Scientist: The target is an acylphosphatase-like domain-containing protein from a marine metagenome, with this sequence: MSKITRFVVKGHVQGVGFRWATREQALQRGLCGWVQNCSDGSVEVLAKGAENTLSSFKTWLWQGPSGSRVSEIHVTLKEEESVADTFYIR

The starting binder is this nanobody: QVQLQESGGGLVQSGGSLRLSCAASRNISILVVVGWYRQAPGNQRELVASITTPGEIDYVDSVKGRFTISRDIAENTVYLQMNSLNPEDTAVYYCKGRRVIDGELVGYWGKGTQVTVSS

Predicted starting complex, target first:
Amino acid sequence: MSKITRFVVKGHVQGVGFRWATREQALQRGLCGWVQNCSDGSVEVLAKGAENTLSSFKTWLWQGPSGSRVSEIHVTLKEEESVADTFYIR
Amino acid sequence: QVQLQESGGGLVQSGGSLRLSCAASRNISILVVVGWYRQAPGNQRELVASITTPGEIDYVDSVKGRFTISRDIAENTVYLQMNSLNPEDTAVYYCKGRRVIDGELVGYWGKGTQVTVSS
């Protein structure tokens, strides 16, 4: 069963390679969606995939790449939304 | 390209077990996710179980506790152990693998193997 989940990652998460690391982790799990920097300093992620795979991906987001510090992750389940057949940085 | 071939299907009585194999023509590690799907007559093909490169495993609710997906990298094979089978599990079972090529997920399907569970 595929689900679509939005993550807003807060902390010291921009300028530390977070978006590139997120794309790598998503692709190696076969997740589709996107990641972007937000003007408030957070990183926003939309991911489509299976439930346990998304749960494991969320666990990785808490860790983040070396040099990052994640303080909060806000999670929202999304209804059907257009999602590309890949994972990209926007 | 990657070729996938399923085997291990057949006829089994209710309550029985089967083990399906999905053999890859290339190193199975290049597939970031491998899933088992099934299609009963008149139905859409549905995901049954999947395993990702880091090792995340997902099952559809109807098979949890009865089916187990596993991967053997040395044998280039993904397995689906199916226990406590019932007639509603009757379907053609397909293996699908996905690979990242130039930043895109590219899927490969096997040709399928028939599983028939008699009452």

Where do they meet?

Colleague: The structures and binding effects are all predictions, not measurements, and may be mistaken. Numbering is sequential along each chain, with no antibody scheme. Binder CDR2 lies against target helix residues Q28, R29, E51 to T53 and S56, plus loop residue A50. CDR1 touches target Q28, and CDR3 reaches target L27, G30 and T86.

Scientist: With that design as the reference, what does T53R in the binder's CDR2 do?

Colleague: The threonine only grazes target Q28. The substitution is expected to enhance affinity, and this mutant becomes the reference. Arginine also just grazes Q28, while neighboring binder T52 gains contact with target T53. The benefit may be indirect, through how the loop sits.

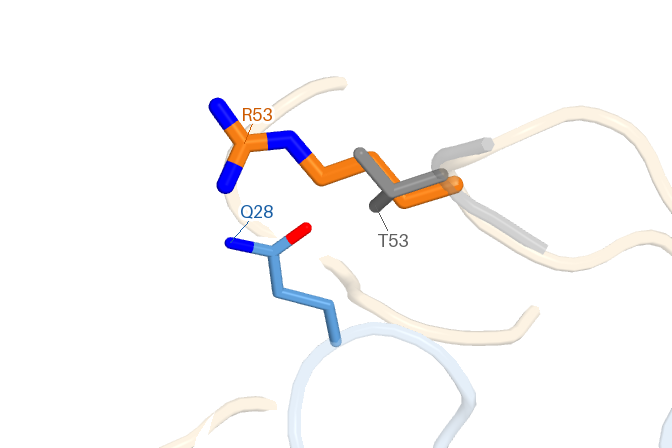
Binder T53R beside target Q28, with the old side chain gray, the new one orange and the target blue. Dashes in these pictures mark polar contacts in a single prediction; only those that persist from model to model count as bonds in the text.

Scientist: What about I57T in the same loop?

Colleague: Binder I57 makes a backbone hydrogen bond to target N52. The modelled interface deteriorates sharply, and the mutant has no reliable placement. Threonine could make the same backbone bond, so the contacts don't explain this.

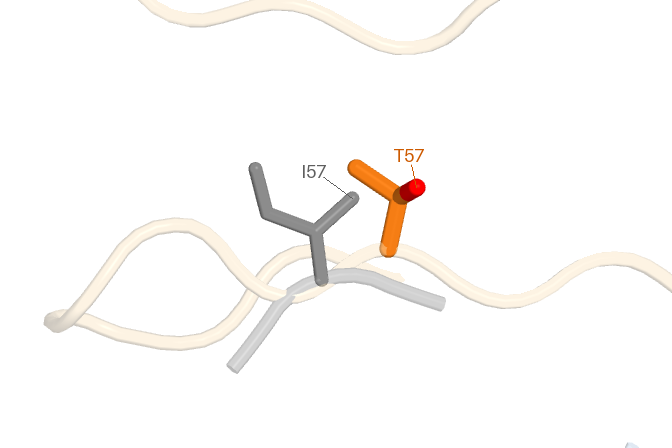
Binder I57T, with no target residue near enough to be drawn.

Scientist: And its neighbor, with D58E?

Colleague: Binder D58 rests against target A50 and N52 and hydrogen-bonds to the backbone of E51, N52 and T53, as well as to the T53 side chain. Glutamate is computed to be strongly unfavorable, leaving the binding arrangement uncertain. Aspartate appears to cap the start of a target helix, where free backbone NH groups welcome a negative charge. An extra methylene probably misplaces that charge.

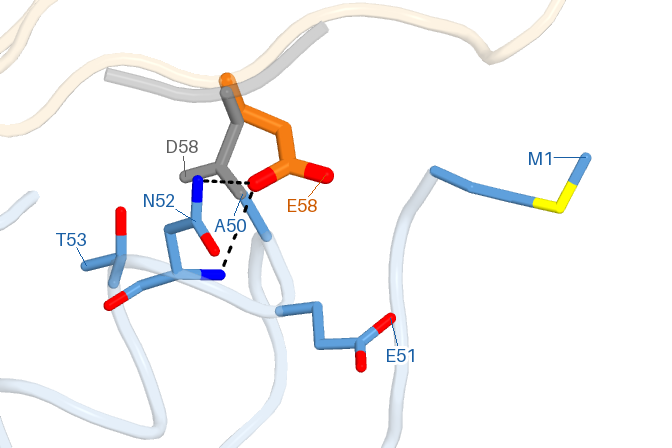
Binder D58E with target M1, A50, E51, N52 and T53.

Scientist: Over in CDR3, how does G103Y fare?

Colleague: Binder G103 offers only a backbone hydrogen bond to target T86. The modelled interface improves greatly, so the reference now carries G103Y along with T53R. Tyrosine keeps that bond and lies against target R23 and L27. Its ring probably covers the leucine and the arginine's hydrocarbon stem, surface that glycine cannot reach.

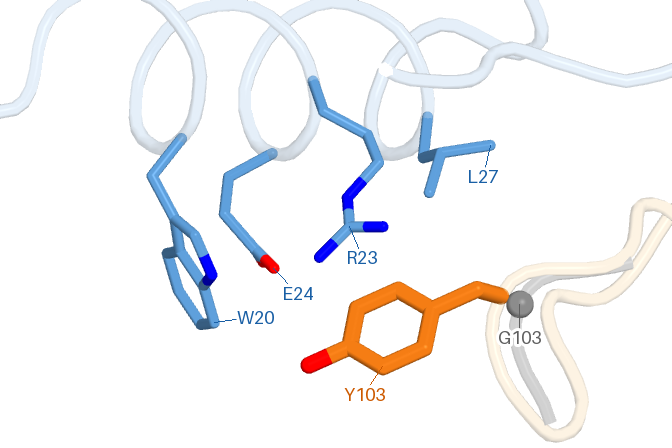
Binder G103Y with target W20, R23, E24 and L27.

Scientist: What happens next door with E104S?

Colleague: Binder E104 has only marginal contact with target T86. Serine is expected to reduce affinity, so glutamate stays. The new side chain brushes T86 just as lightly, and the contacts offer no clear reason for the loss.

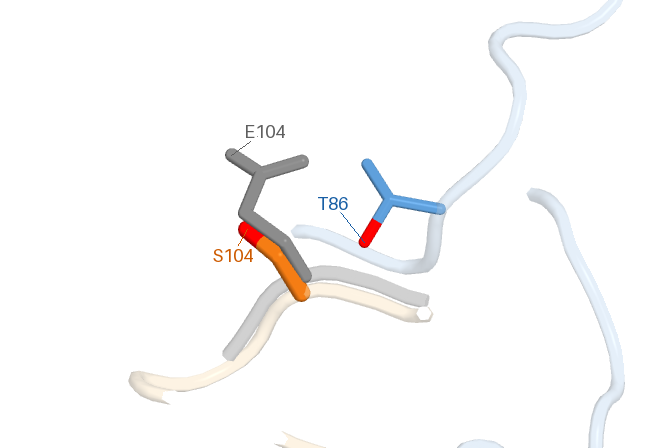
Binder E104S beside target T86.

Scientist: Back in CDR2, what does E56D do?

Colleague: Binder E56 forms a salt bridge with target R29, hydrogen-bonds to S56, and sits against both of them and target T53. The substitution is computed to be favorable and joins T53R and G103Y in the reference. Aspartate retains the salt bridge, the hydrogen bond and the T53 contact. A shorter, less flexible side chain may give up less freedom to make the same polar interactions.

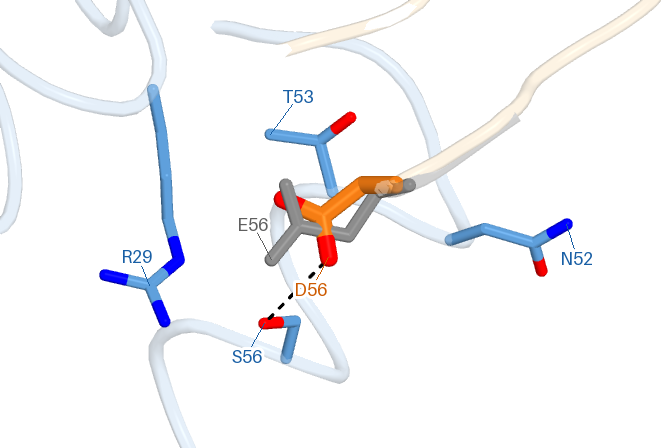
Binder E56D with target R29, N52, T53 and S56.

Scientist: How about L105R in CDR3?

Colleague: Binder L105 nestles against target L27 and G30. This mutant is expected to reduce affinity substantially. Arginine leaves those residues and forms a salt bridge with target D85. The ion pair apparently cannot repay the lost nonpolar packing, so gaining a salt bridge need not mean gaining overall.

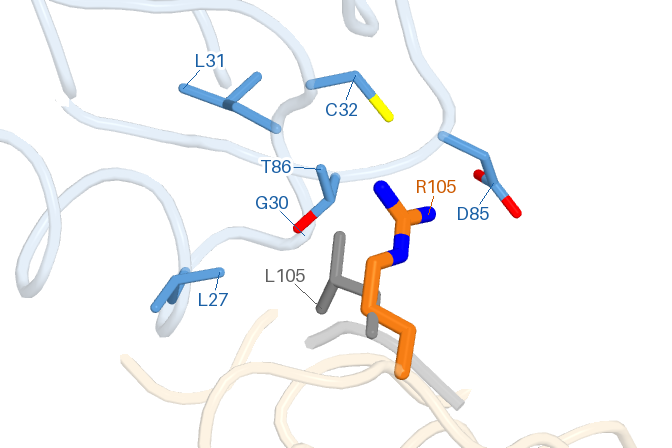
Binder L105R with target L27, G30, L31, C32, D85 and T86.

Scientist: What about T52K in CDR2?

Colleague: In the reference, binder T52 touches target R29 and T53. With lysine, the modelled interface deteriorates severely, and no dependable complex emerges. A long side chain may not fit here, and its positive charge would also lie near R29.

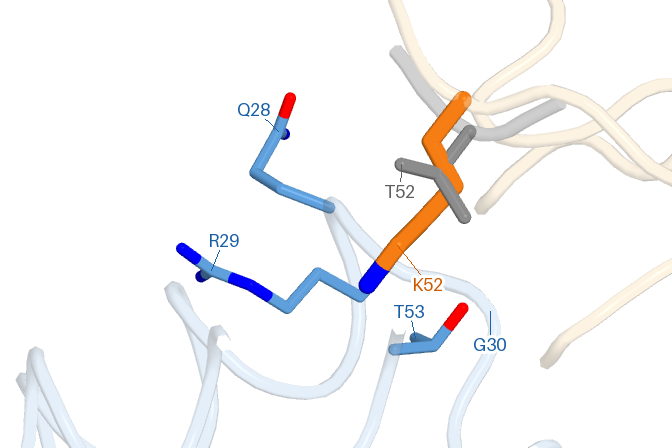
Binder T52K laid onto the earlier design's pose, with target Q28, R29, G30 and T53.

Scientist: Returning to binder position 58, what does D58T give?

Colleague: The aspartate is bonded to the start of the target helix, E51 to T53. Threonine is computed to be highly unfavorable. It keeps only the contact with target A50, and binder T52 loses target T53. A neutral hydroxyl seems unable to replace the carboxylate's hydrogen-bond network.

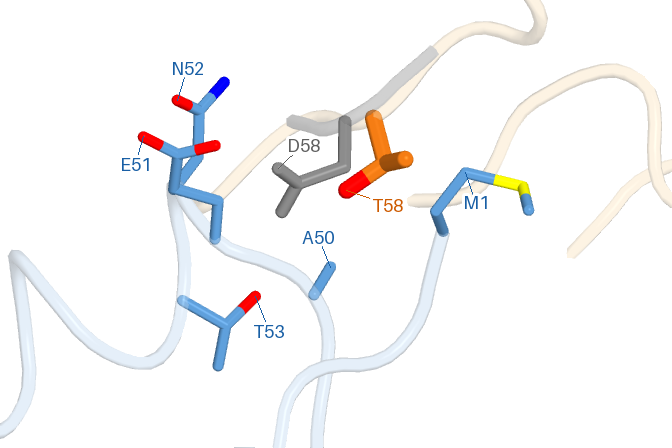
Binder D58T with target M1 and A50 through T53.

Scientist: And D58V?

Colleague: It replaces the same aspartate, with its helix bonds and its packing against target A50 and N52. The mutant is expected to reduce affinity greatly. Valine touches only A50. Binder P54 gains contact with target Q28, but binder T52 loses target T53, and the reference's salt bridge from binder R98 to target D85 disappears. Valine's side chain cannot accept hydrogen bonds, and the distant changes suggest that the binder shifts.

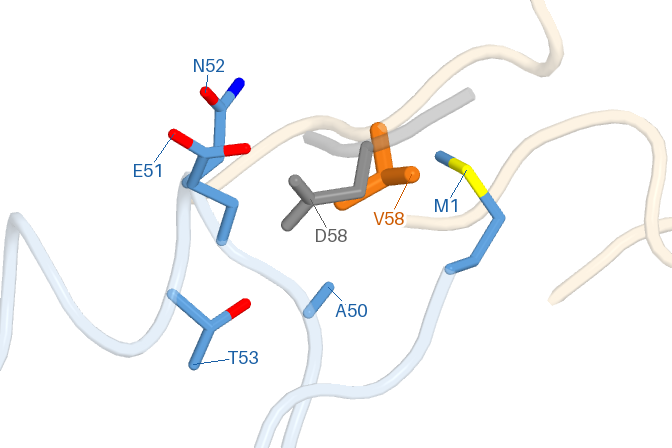
Binder D58V with target M1 and A50 through T53.

Scientist: What does binder T52Q do?

Colleague: The threonine sits against target R29 and T53. Glutamine is computed to be very unfavorable, and the binder cannot be placed with confidence. Since neutral glutamine and charged lysine both fare badly, length or the loss of threonine's branched shape is a likelier cause than charge alone.

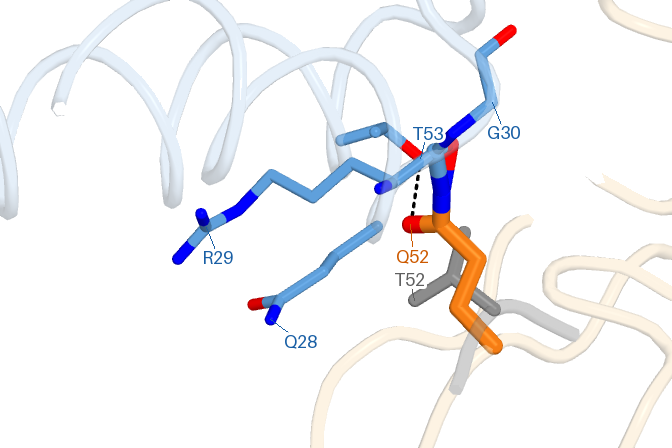
Binder T52Q with target Q28, R29, G30 and T53.

Scientist: How does Y103W in CDR3 compare?

Colleague: Binder Y103 covers target R23 and L27 and has a backbone hydrogen bond to T86. Predicted affinity is essentially unchanged, so the reference keeps tyrosine. Tryptophan preserves those interactions and also reaches target W20. Either ring may already cover the useful surface, leaving little for the added contact to contribute.

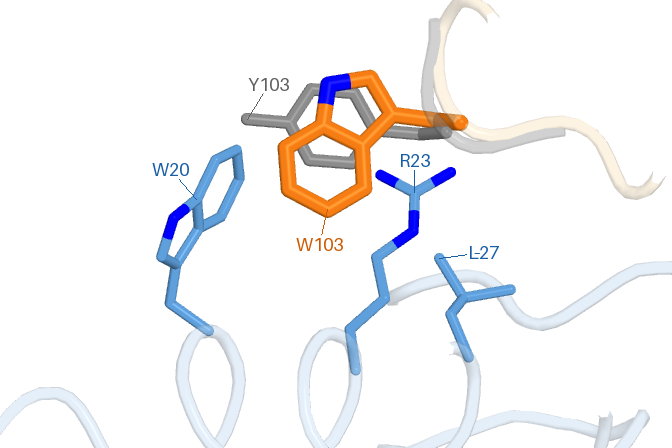
Binder Y103W with target W20, R23 and L27.

Scientist: Turning to CDR1, what about V32K?

Colleague: Binder V32 now contacts both L27 and Q28 on the target. The modelled interface deteriorates markedly, with no trustworthy bound arrangement. Lysine probably brings too much length and a poorly accommodated charge to a spot suited to compact nonpolar packing.

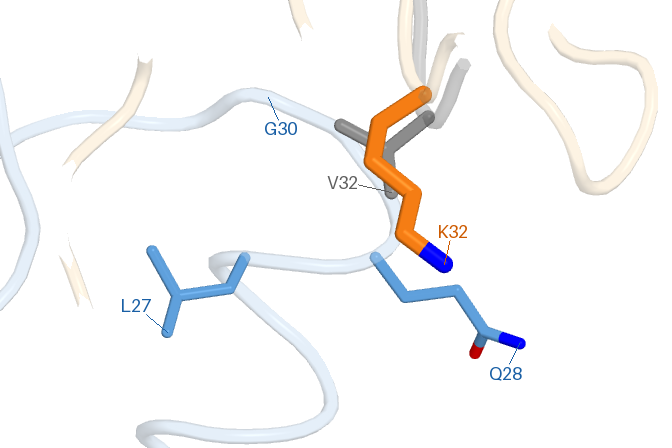
Binder V32K with target L27, Q28 and G30.

Scientist: And R98N in CDR3?

Colleague: Binder R98 supplies the salt bridge to target D85. Asparagine is expected to reduce affinity sharply, and the mutant's position on the target is unresolved. Being shorter and neutral, it presumably can neither span the gap nor complement the aspartate's charge.

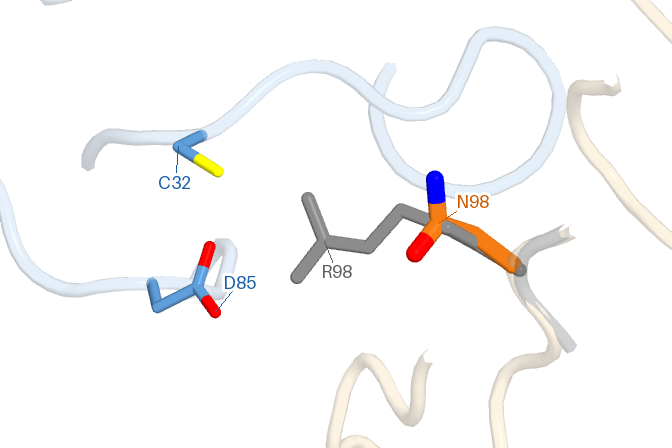
Binder R98N laid onto the earlier design's pose, with target C32 and D85.

Scientist: What happens with binder D58Y?

Colleague: The aspartate contacts target A50 and bonds to E51, N52 and T53. Tyrosine is computed to be strongly unfavorable. It retains A50 and finds a hydrogen bond to the backbone of target M1, but the helix bonds vanish. Binder P54 gains target Q28, while binder T52 loses target T53. Taken with glutamate, threonine and valine, this suggests that the site needs both aspartate's charge and its short reach.

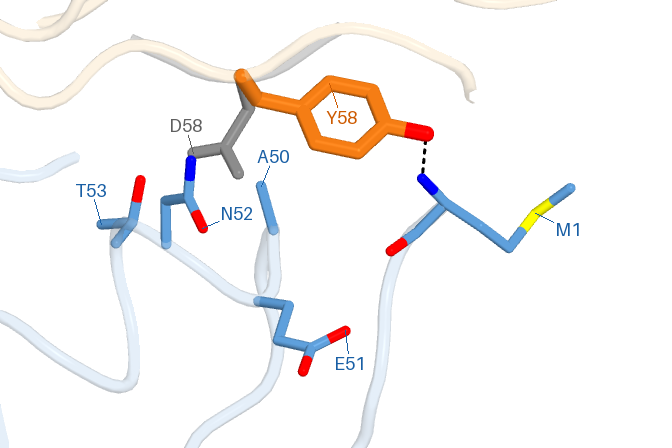
Binder D58Y with target M1 and A50 through T53.

Scientist: How about V32T in CDR1?

Colleague: Valine leans on target L27 and Q28. The modelled interface deteriorates, though less than with lysine. Threonine keeps only Q28. Binder P54 picks up Q28 too, but binder T52 loses target T53 and binder R98 loses its salt bridge to D85. Because threonine is nearly valine's shape, nonpolar character seems to matter here as well as size.

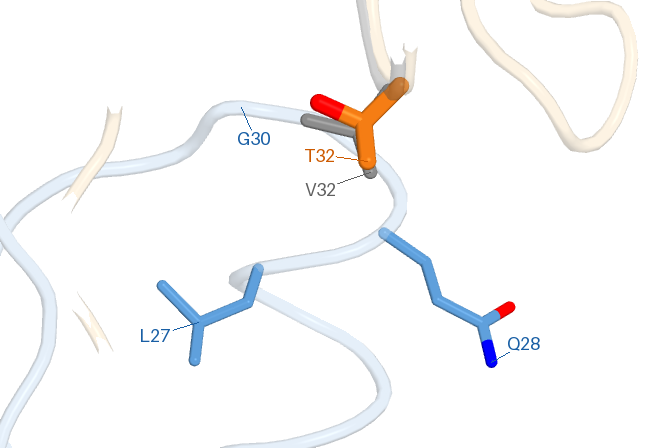
Binder V32T with target L27, Q28 and G30.

Scientist: What does D56A do in CDR2?

Colleague: Binder D56 pairs with target R29, hydrogen-bonds to S56 and touches target T53. Alanine is expected to reduce affinity by a wide margin, and no convincing complex is predicted. Both glutamate and aspartate support the polar interactions here, so removing the carboxylate is the likely cause.

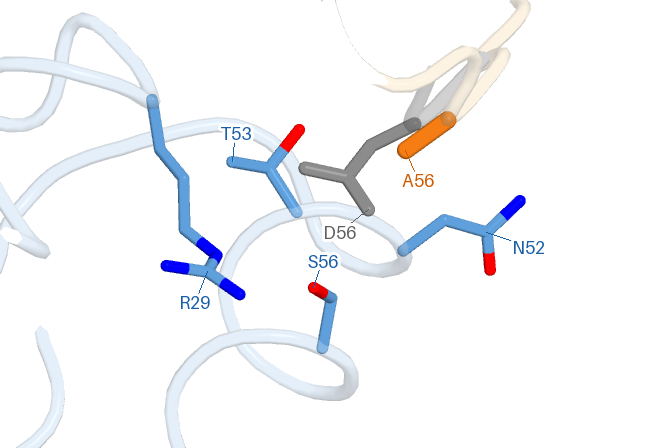
Binder D56A with target R29, N52, T53 and S56.

Scientist: And P54A in that loop?

Colleague: Binder P54 rests on target R29. The substitution is computed to be unfavorable. Alanine makes no persistent contact with the target. Proline's ring probably provides packing surface and may also hold the loop in shape.

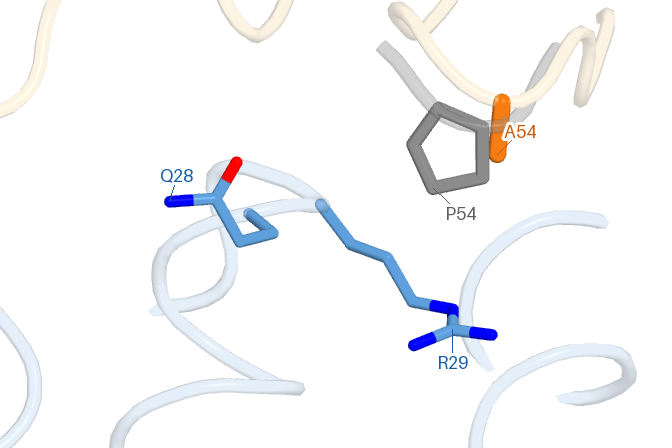
Binder P54A with target Q28 and R29.

Scientist: Which design comes out best overall?

Colleague: The one carrying T53R, E56D and G103Y, which together are expected to enhance affinity greatly over the start. Its sequence is: QVQLQESGGGLVQSGGSLRLSCAASRNISILVVVGWYRQAPGNQRELVASITRPGDIDYVDSVKGRFTISRDIAENTVYLQMNSLNPEDTAVYYCKGRRVIDYELVGYWGKGTQVTVSS

Its interface is predicted with confidence. In this model, binder R53 hydrogen-bonds to target Q28 and binder E104 lies against target T86, both closer contacts than the glancing ones seen earlier.

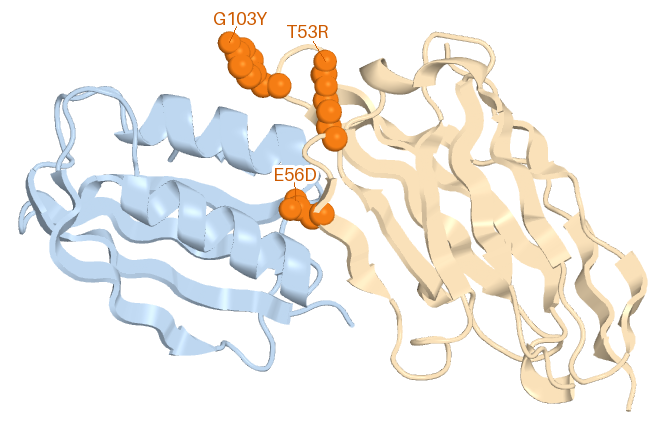
The whole final complex, with the target pale blue, the binder pale orange and the side chains that differ from the start as orange spheres.

Scientist: So what does this target want from a binder?

Colleague: The predictions favor short acidic side chains in CDR2: binder D58 at the start of the target's E51 to T53 helix segment, and binder D56 facing target R29 and S56. Around them, they favor a compact threonine at binder position 52, arginine at 53, proline at 54 and isoleucine over threonine at 57.

Around target L27, they favor nonpolar cover from binder V32 and L105, with an aromatic ring at 103 that also reaches target R23. Tyrosine and tryptophan serve about equally there. Binder V100 shares that patch, though no mutant tests it. Toward target D85 and T86, the preference is for a long, positive arginine at binder position 98 and glutamate over serine at 104.

They argue against lengthening binder residues 52 or 58, removing the charge at 56, 58 or 98, and putting polar or charged side chains at 32 or 105, even when a new hydrogen bond or salt bridge comes in exchange.